# Designing a minibinder for organic hydroperoxide resistance protein

The target is organic hydroperoxide resistance protein from Pseudomonadota, a bacterial enzyme that detoxifies organic peroxides. The binding site spans helices, strands and loops, with nonpolar surfaces bordered by arginines.

Target sequence: MAVLYTTRATAFNGREGRVATEDGALALQLSRPREMGGSGIPGTNPEQLFAAGYAGCFGATLQALARARKITLERNEVTAEVGLVKRDEGGFVLSATLDIILSAISHEDAAALVEEAHRVCPYSNSIKATIDVQIRYQLA

Starting binder, 73 residues with two helices joined by a loop: GNNMSIEEREQQIFEEFMSAMTEALKSGAEELEKNAFDEDGFENSFLKMALAMLTLMARYAAALAELEKEEEG

Computed backbone of the complex, before any changes:
């Protein structure tokens, strides 16, 4: 087994601080949204980071699966809406909705592609009952 | 030297990305569950998981961009 890639990132001073990768590819101010009692200074939060990562991961998965099937997508756009939810019985969970736009693909192939992407996406395989995910797609 | 086709190299980059994402999400999900009833712990675990995933996405995008430059050259 060979390690093909590793990277390092450091968070400074907690949720009101900053985060940076060792190579500087990411350098972000952190802040809590006002809706959660934060100051409202410009900055990102776990919900935004998760939404960006989920959308990016799902989009990358769709692209790779299309390539394996010799399908050249013209559009591959994934929008993720992520929420932090406190359940009635207590405890925090996440919710997510993915809205997908694909083009240059048939309805039958798109349905198969999206279903497979959801099945193999690390989010679906690695997060047990901590997230409620709704996935929708349309062709353009 | 590297004699892999562009398509084979792209597939390898994708597989590394998926493996790393799976490991980060698995670890993060375990921490989220452990901290489900501790708001500060949950948010800190969520932040760590979200940062790890975004960092991996950025590296994947960079690796694909580098491969595209080699294809053009």

All structures and outcomes here are computed, and none is measured in a laboratory. Each design adds mutations to the working design, the best so far, and is compared with it. Mutated residues belong to the binder, and the residues they contact belong to the target.

## 1. Glu39Asn and Ala50Leu

In helix 2, Glu39 forms a salt bridge with Arg32 and touches Phe92, while Ala50 sits against Pro46, Leu49 and Phe50. What follows from removing the charge and enlarging the alanine?

Prediction: The pair is predicted to destabilize the complex greatly. No reliable pose emerges, so lost charge pairing and crowding are only possible explanations.

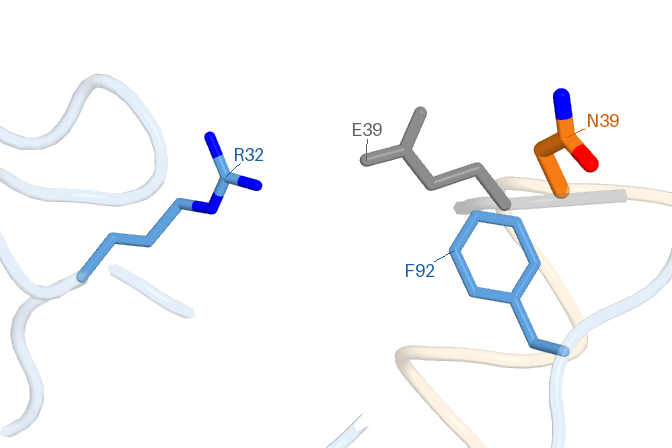
Glu39Asn, overlaid on the earlier pose near Arg32 and Phe92, with the old side chain gray, the new one orange and target residues blue. Here and below, any dashes link polar atoms that lie close in one sampled model; the text goes by what most predictions agree on, which may be fewer bonds.

## 2. Ala36Lys and Phe46Leu

Loop residue Ala36 makes a backbone hydrogen bond with Phe92. In helix 2, Phe46 rests on Pro46, Glu47, Phe50 and Leu94. How do lysine and leucine compare?

Prediction: Binding is predicted to improve greatly, and this becomes the working design. Both positions keep their partners, and binder Leu54 gains contact with Ala52. The smaller leucine may let the helix settle closer.

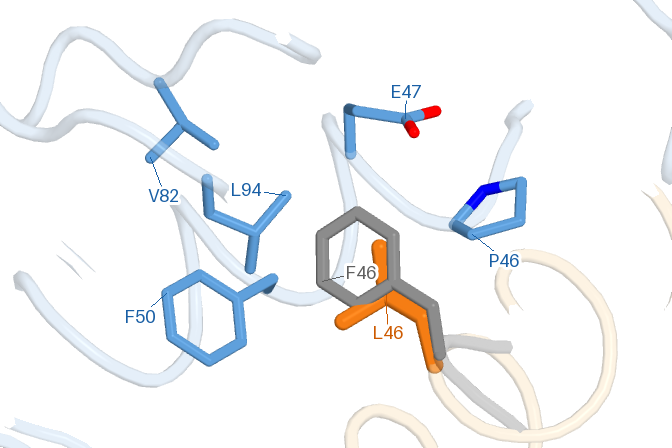
Phe46Leu among Pro46, Glu47, Phe50 and Leu94.

## 3. Glu39Ala and Leu47Asn

Glu39 pairs with Arg32, and Leu47, also in helix 2, touches Arg15, Leu30 and Pro46. What do smaller side chains do?

Prediction: They are expected to reduce affinity sharply. The salt bridge disappears, Asn47 retains only Pro46, and binder Asn44 loses its hydrogen bond to Arg15. Both polar and nonpolar losses probably matter.

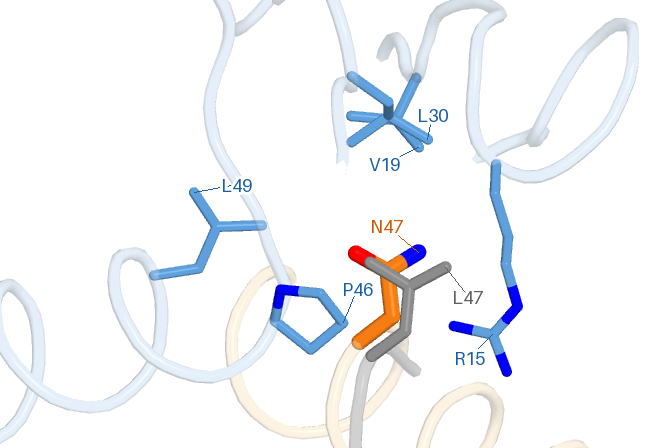
Leu47Asn near Arg15, Leu30 and Pro46.

## 4. Glu39Lys and Leu47Tyr

What if the same two positions take a positive charge and an aromatic ring?

Prediction: A large reduction in affinity is expected. Tyr47 adds contacts with Asn45 and Leu49, but Lys39 lies near the similarly charged Arg32. Repulsion may outweigh the extra packing, or the ring may fit poorly.

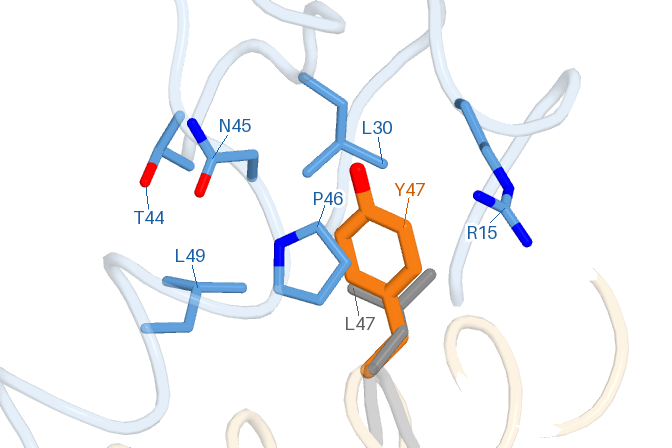
Leu47Tyr near Arg15, Leu30, Asn45, Pro46 and Leu49.

## 5. Phe37Arg and Leu56Met

Loop residue Phe37 lies over Gly90 and Gly91, and Leu56 in helix 2 touches Tyr5. How much do these contacts matter?

Prediction: Predicted binding is essentially unchanged, and the working design stays. Arg37 only grazes Glu89 and the glycines, and Met56 has no lasting contact, suggesting that both positions are peripheral.

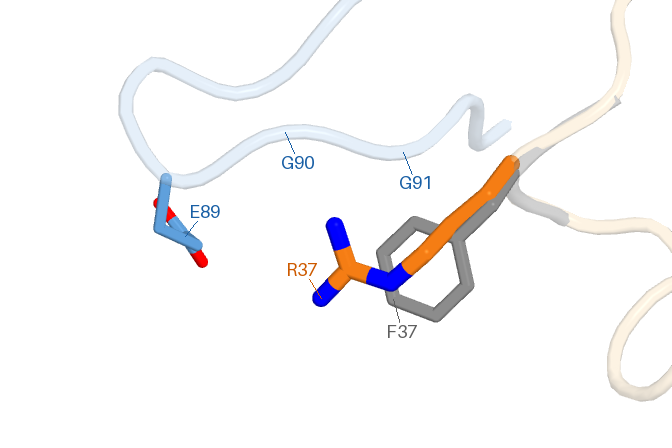
Phe37Arg beside Glu89, Gly90 and Gly91.

## 6. Leu25Phe and Phe42Met

Leu25 in helix 1 meets Pro122 and Tyr123. Phe42 in helix 2 covers Leu84, Phe92, Val93 and Leu94. What happens when one gains a ring and the other loses it?

Prediction: The changes are predicted to impair binding severely. Phe25 additionally reaches Ser126 and Ile127, but Met42 keeps only Phe92, and the bridge from binder Glu39 to Arg32 breaks. Poorer filling at position 42 is a plausible cause.

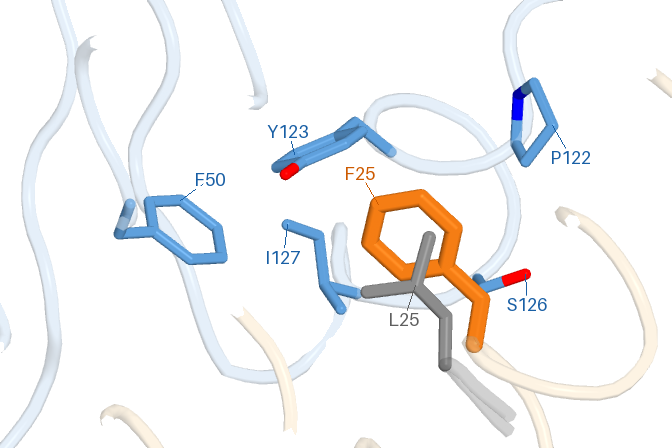
Leu25Phe near Pro122, Tyr123, Ser126 and Ile127.

## 7. Glu7Ser and Ala50Gln

Glu7 in helix 1 has no steady partner, while Ala50 touches Leu49 and Phe50. What do serine and glutamine bring?

Prediction: This design is predicted to destabilize the complex. Gln50 hydrogen-bonds to Tyr123, but binder Met49, Leu51 and Leu54 all lose contacts. Added bulk probably wedges the helix away.

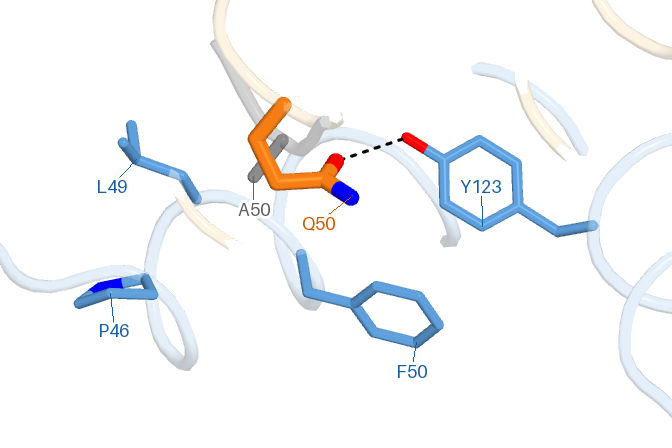
Ala50Gln near Leu49, Phe50 and Tyr123.

## 8. Glu33Gln and Glu39Asp

Glu33 in helix 1 brushes Thr130, and Glu39 pairs with Arg32. What comes of neutralizing the first and shortening the second?

Prediction: Affinity is expected to fall. Gln33 still brushes Thr130, but Asp39 loses the salt bridge, suggesting that reach matters as well as charge.

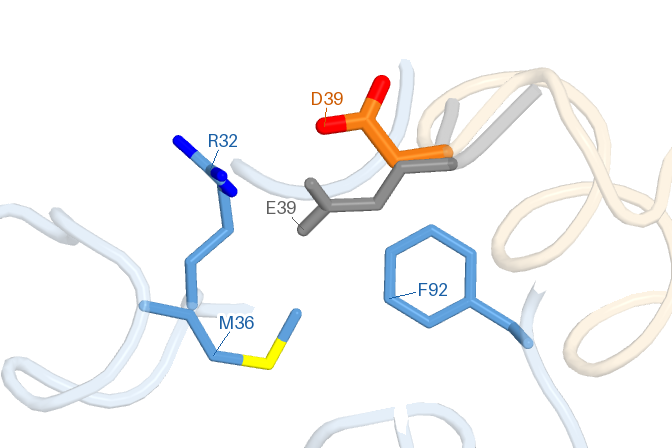
Glu39Asp near Arg32, Met36 and Phe92.

## 9. Lys36Asn and Phe42Asn

Lys36 bonds to Phe92 through its backbone, and Phe42 covers the patch around Leu84 and Leu94. How does asparagine fare at both?

Prediction: Severe destabilization is predicted, with no dependable pose. A small polar residue at 42 probably suits that nonpolar patch poorly.

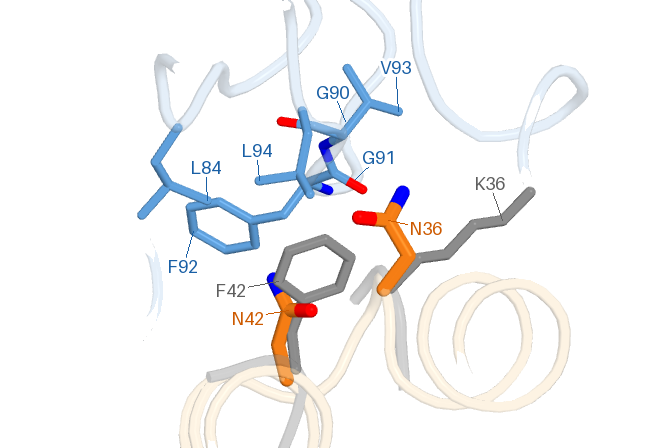
Phe42Asn and Lys36Asn, overlaid on the earlier pose near Leu84, Phe92, Val93 and Leu94.

## 10. Glu7Gln and Ala29Thr

In helix 1, Glu7 lacks a steady contact and Ala29 touches Ile127. What do neutral polar replacements do?

Prediction: Expected affinity holds about level, and neither mutation is kept. Gln7 skims Lys70, and Thr29 skims Ser126 and Ile127, consistent with tolerant edge positions.

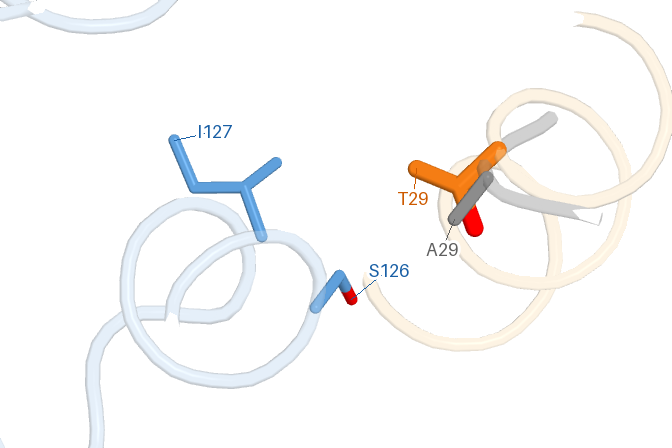
Ala29Thr beside Ser126 and Ile127.

## 11. Phe14Ile and Glu39Gln

Phe14 in helix 1 rests on Thr61 and Ala64, while Glu39 pairs with Arg32. What is the effect of losing the ring and the charge?

Prediction: The pair is predicted to impair binding. Ile14 loses steady contact, and Gln39 keeps Phe92 without the salt bridge. Either loss could be responsible.

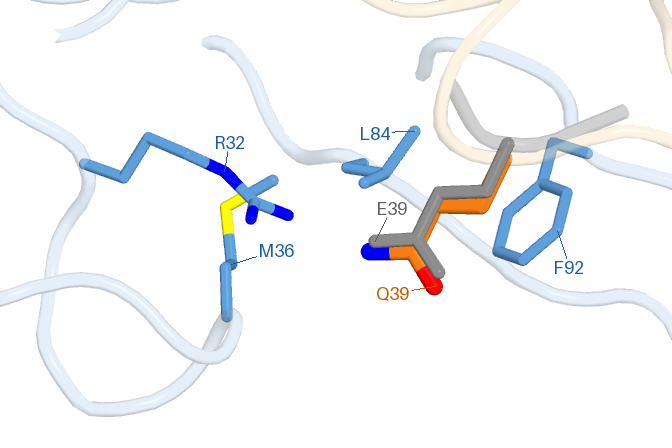
Glu39Gln near Arg32 and Phe92.

## 12. Glu10Arg and Phe42Ser

Glu10 in helix 1 forms a salt bridge with Arg67, and Phe42 spans four strand residues. How does the complex respond to a reversed charge and a small side chain?

Prediction: These mutations are expected to reduce affinity. Arg10 faces Arg67, Ser42 retains only Leu84, and binder Glu39 loses Arg32. A new bridge from binder Glu7 to Arg67 may partly compensate.

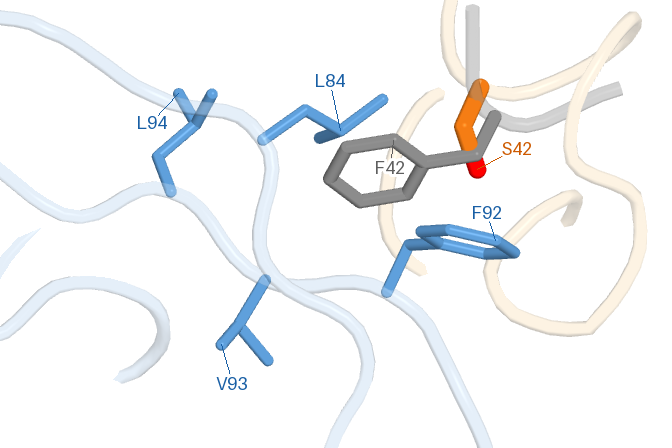
Phe42Ser near Leu84, Phe92, Val93 and Leu94.

## 13. Lys36Ala and Glu72Lys

Lys36 makes its backbone bond to Phe92, and Glu72, late in helix 2, has no steady partner. What happens when alanine returns and the distant charge flips?

Prediction: Predicted stability barely moves, so the working design stands. Ala36 keeps the bond and Lys72 remains unengaged. This points to Phe46Leu as the likely source of the gain in design 2.

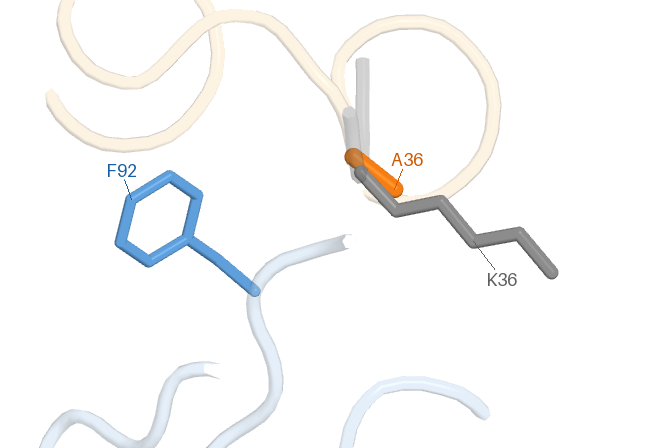
Lys36Ala beside Phe92.

## 14. Glu43Asp and Met49Phe

In helix 2, Glu43 lies against Arg15 and near the similarly charged Glu47, while Met49 touches Phe50. How do a shorter acid and a ring perform?

Prediction: Binding is predicted to be greatly impaired. Yet Asp43 gains salt bridges to Arg15 and Arg32, still near Glu47, and Phe49 keeps Phe50. The contacts do not explain this result.

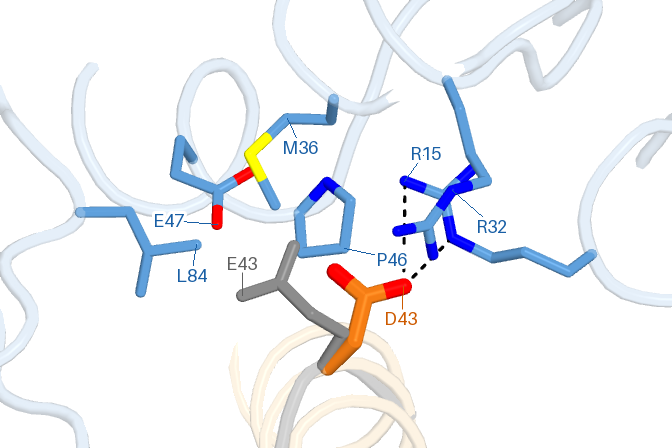
Glu43Asp near Arg15, Arg32, Pro46 and Glu47.

## 15. Glu33Pro and Thr55Glu

Glu33 lightly touches Thr130, and Thr55 in helix 2 meets Thr7 and Thr21. What do proline and glutamate do here?

Prediction: They are predicted to destabilize the complex greatly, leaving no trustworthy pose. Proline may distort helix 1, or the longer, charged Glu55 may not fit against the threonines.

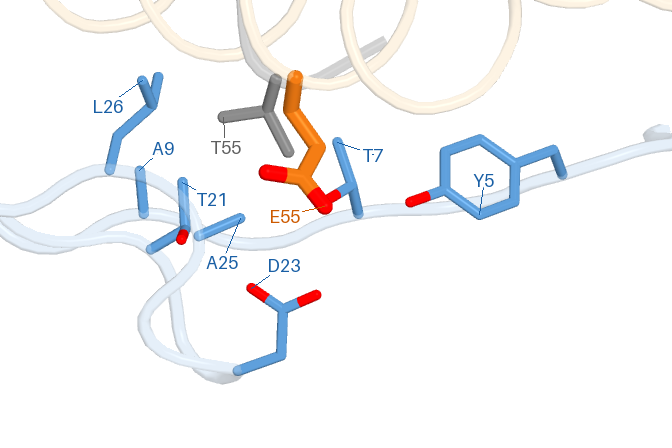
Thr55Glu, overlaid on the earlier pose near Tyr5, Thr7 and Thr21.

## 16. Asp38Ser and Met57Leu

Loop residue Asp38 has no steady contact, and Met57 in helix 2 lies on Gly56 and Cys57. How do serine and leucine compare?

Prediction: The pair is expected to enhance affinity and becomes the working design. Ser38 grazes Phe92, Leu57 keeps only Gly56, and binder Glu39 gains a bridge to Arg15 as binder Asn44 loses its bond there. That bridge may help, but neither mutation is tested alone.

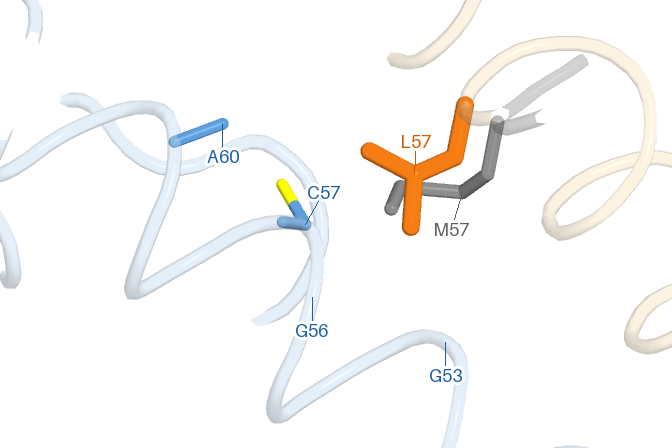
Met57Leu near Gly53, Gly56, Cys57 and Ala60.

## 17. Glu33Gly and Glu43Ser

Glu33 brushes Thr130, while Glu43 now touches Pro46 and forms a salt bridge with Arg15. What follows from trimming both?

Prediction: Impaired binding is predicted, so neither is kept. Gly33 loses contact, and Ser43 only skims Arg15 and Pro46. The missing bridge, or glycine's tendency to loosen helices, may be responsible.

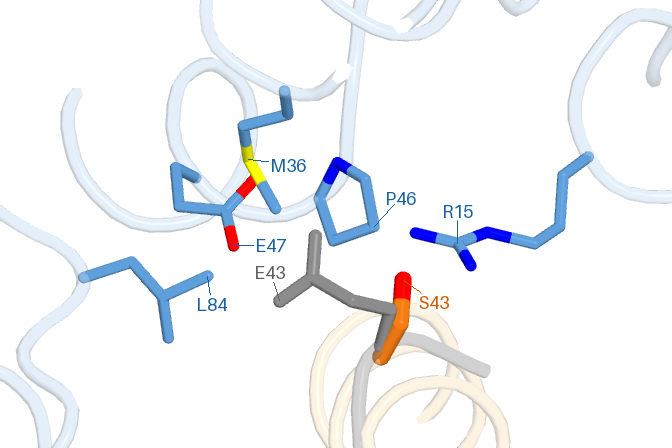
Glu43Ser near Arg15, Pro46 and Glu47.

## What this target wants from a binder

Design 16 is the best overall, carrying Ala36Lys, Asp38Ser, Phe46Leu and Met57Leu. It has a confidently modelled interface and is predicted to stabilize the complex greatly relative to the start.

Final sequence: GNNMSIEEREQQIFEEFMSAMTEALKSGAEELEKNKFSEDGFENSLLKMALAMLTLLARYAAALAELEKEEEG

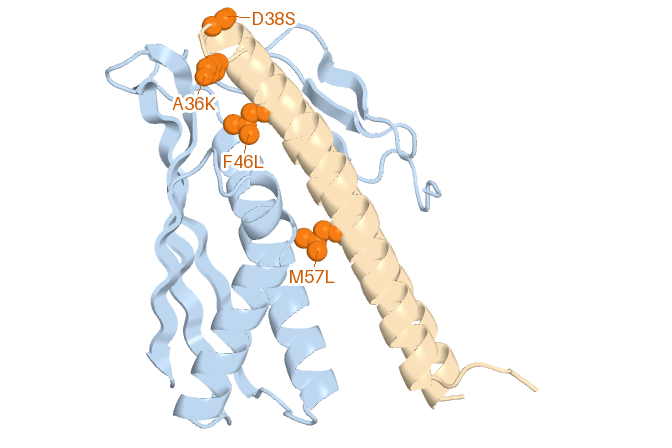
The final complex, with the target pale blue, the binder pale orange and side chains that differ from the start as orange spheres.

The predictions favor a closely fitted, nonpolar face on binder helix 2. Phe42 covers target Leu84 and Phe92 through Leu94, binder Leu46 and Leu47 surround target Pro46, and a small Ala50 sits against target Leu49 and Phe50. Leucine also appears to suit binder position 57. Helix 1 contributes Phe14 against target Thr61 and Ala64, and Met21 and Leu25 against target Pro122 and Tyr123.

Around this core, the predictions favor glutamates at binder positions 39 and 43 for target Arg32 and Arg15, and at 10 for target Arg67. Binder positions 7, 29, 36, 37, 56 and 72 appear more tolerant.

Because the mutations come in pairs, single-position lessons remain inferences. Still, the predictions argue against shortening, neutralizing or reversing Glu39, removing the ring at 42, enlarging Ala50, or assuming that extra contacts mean a better fit.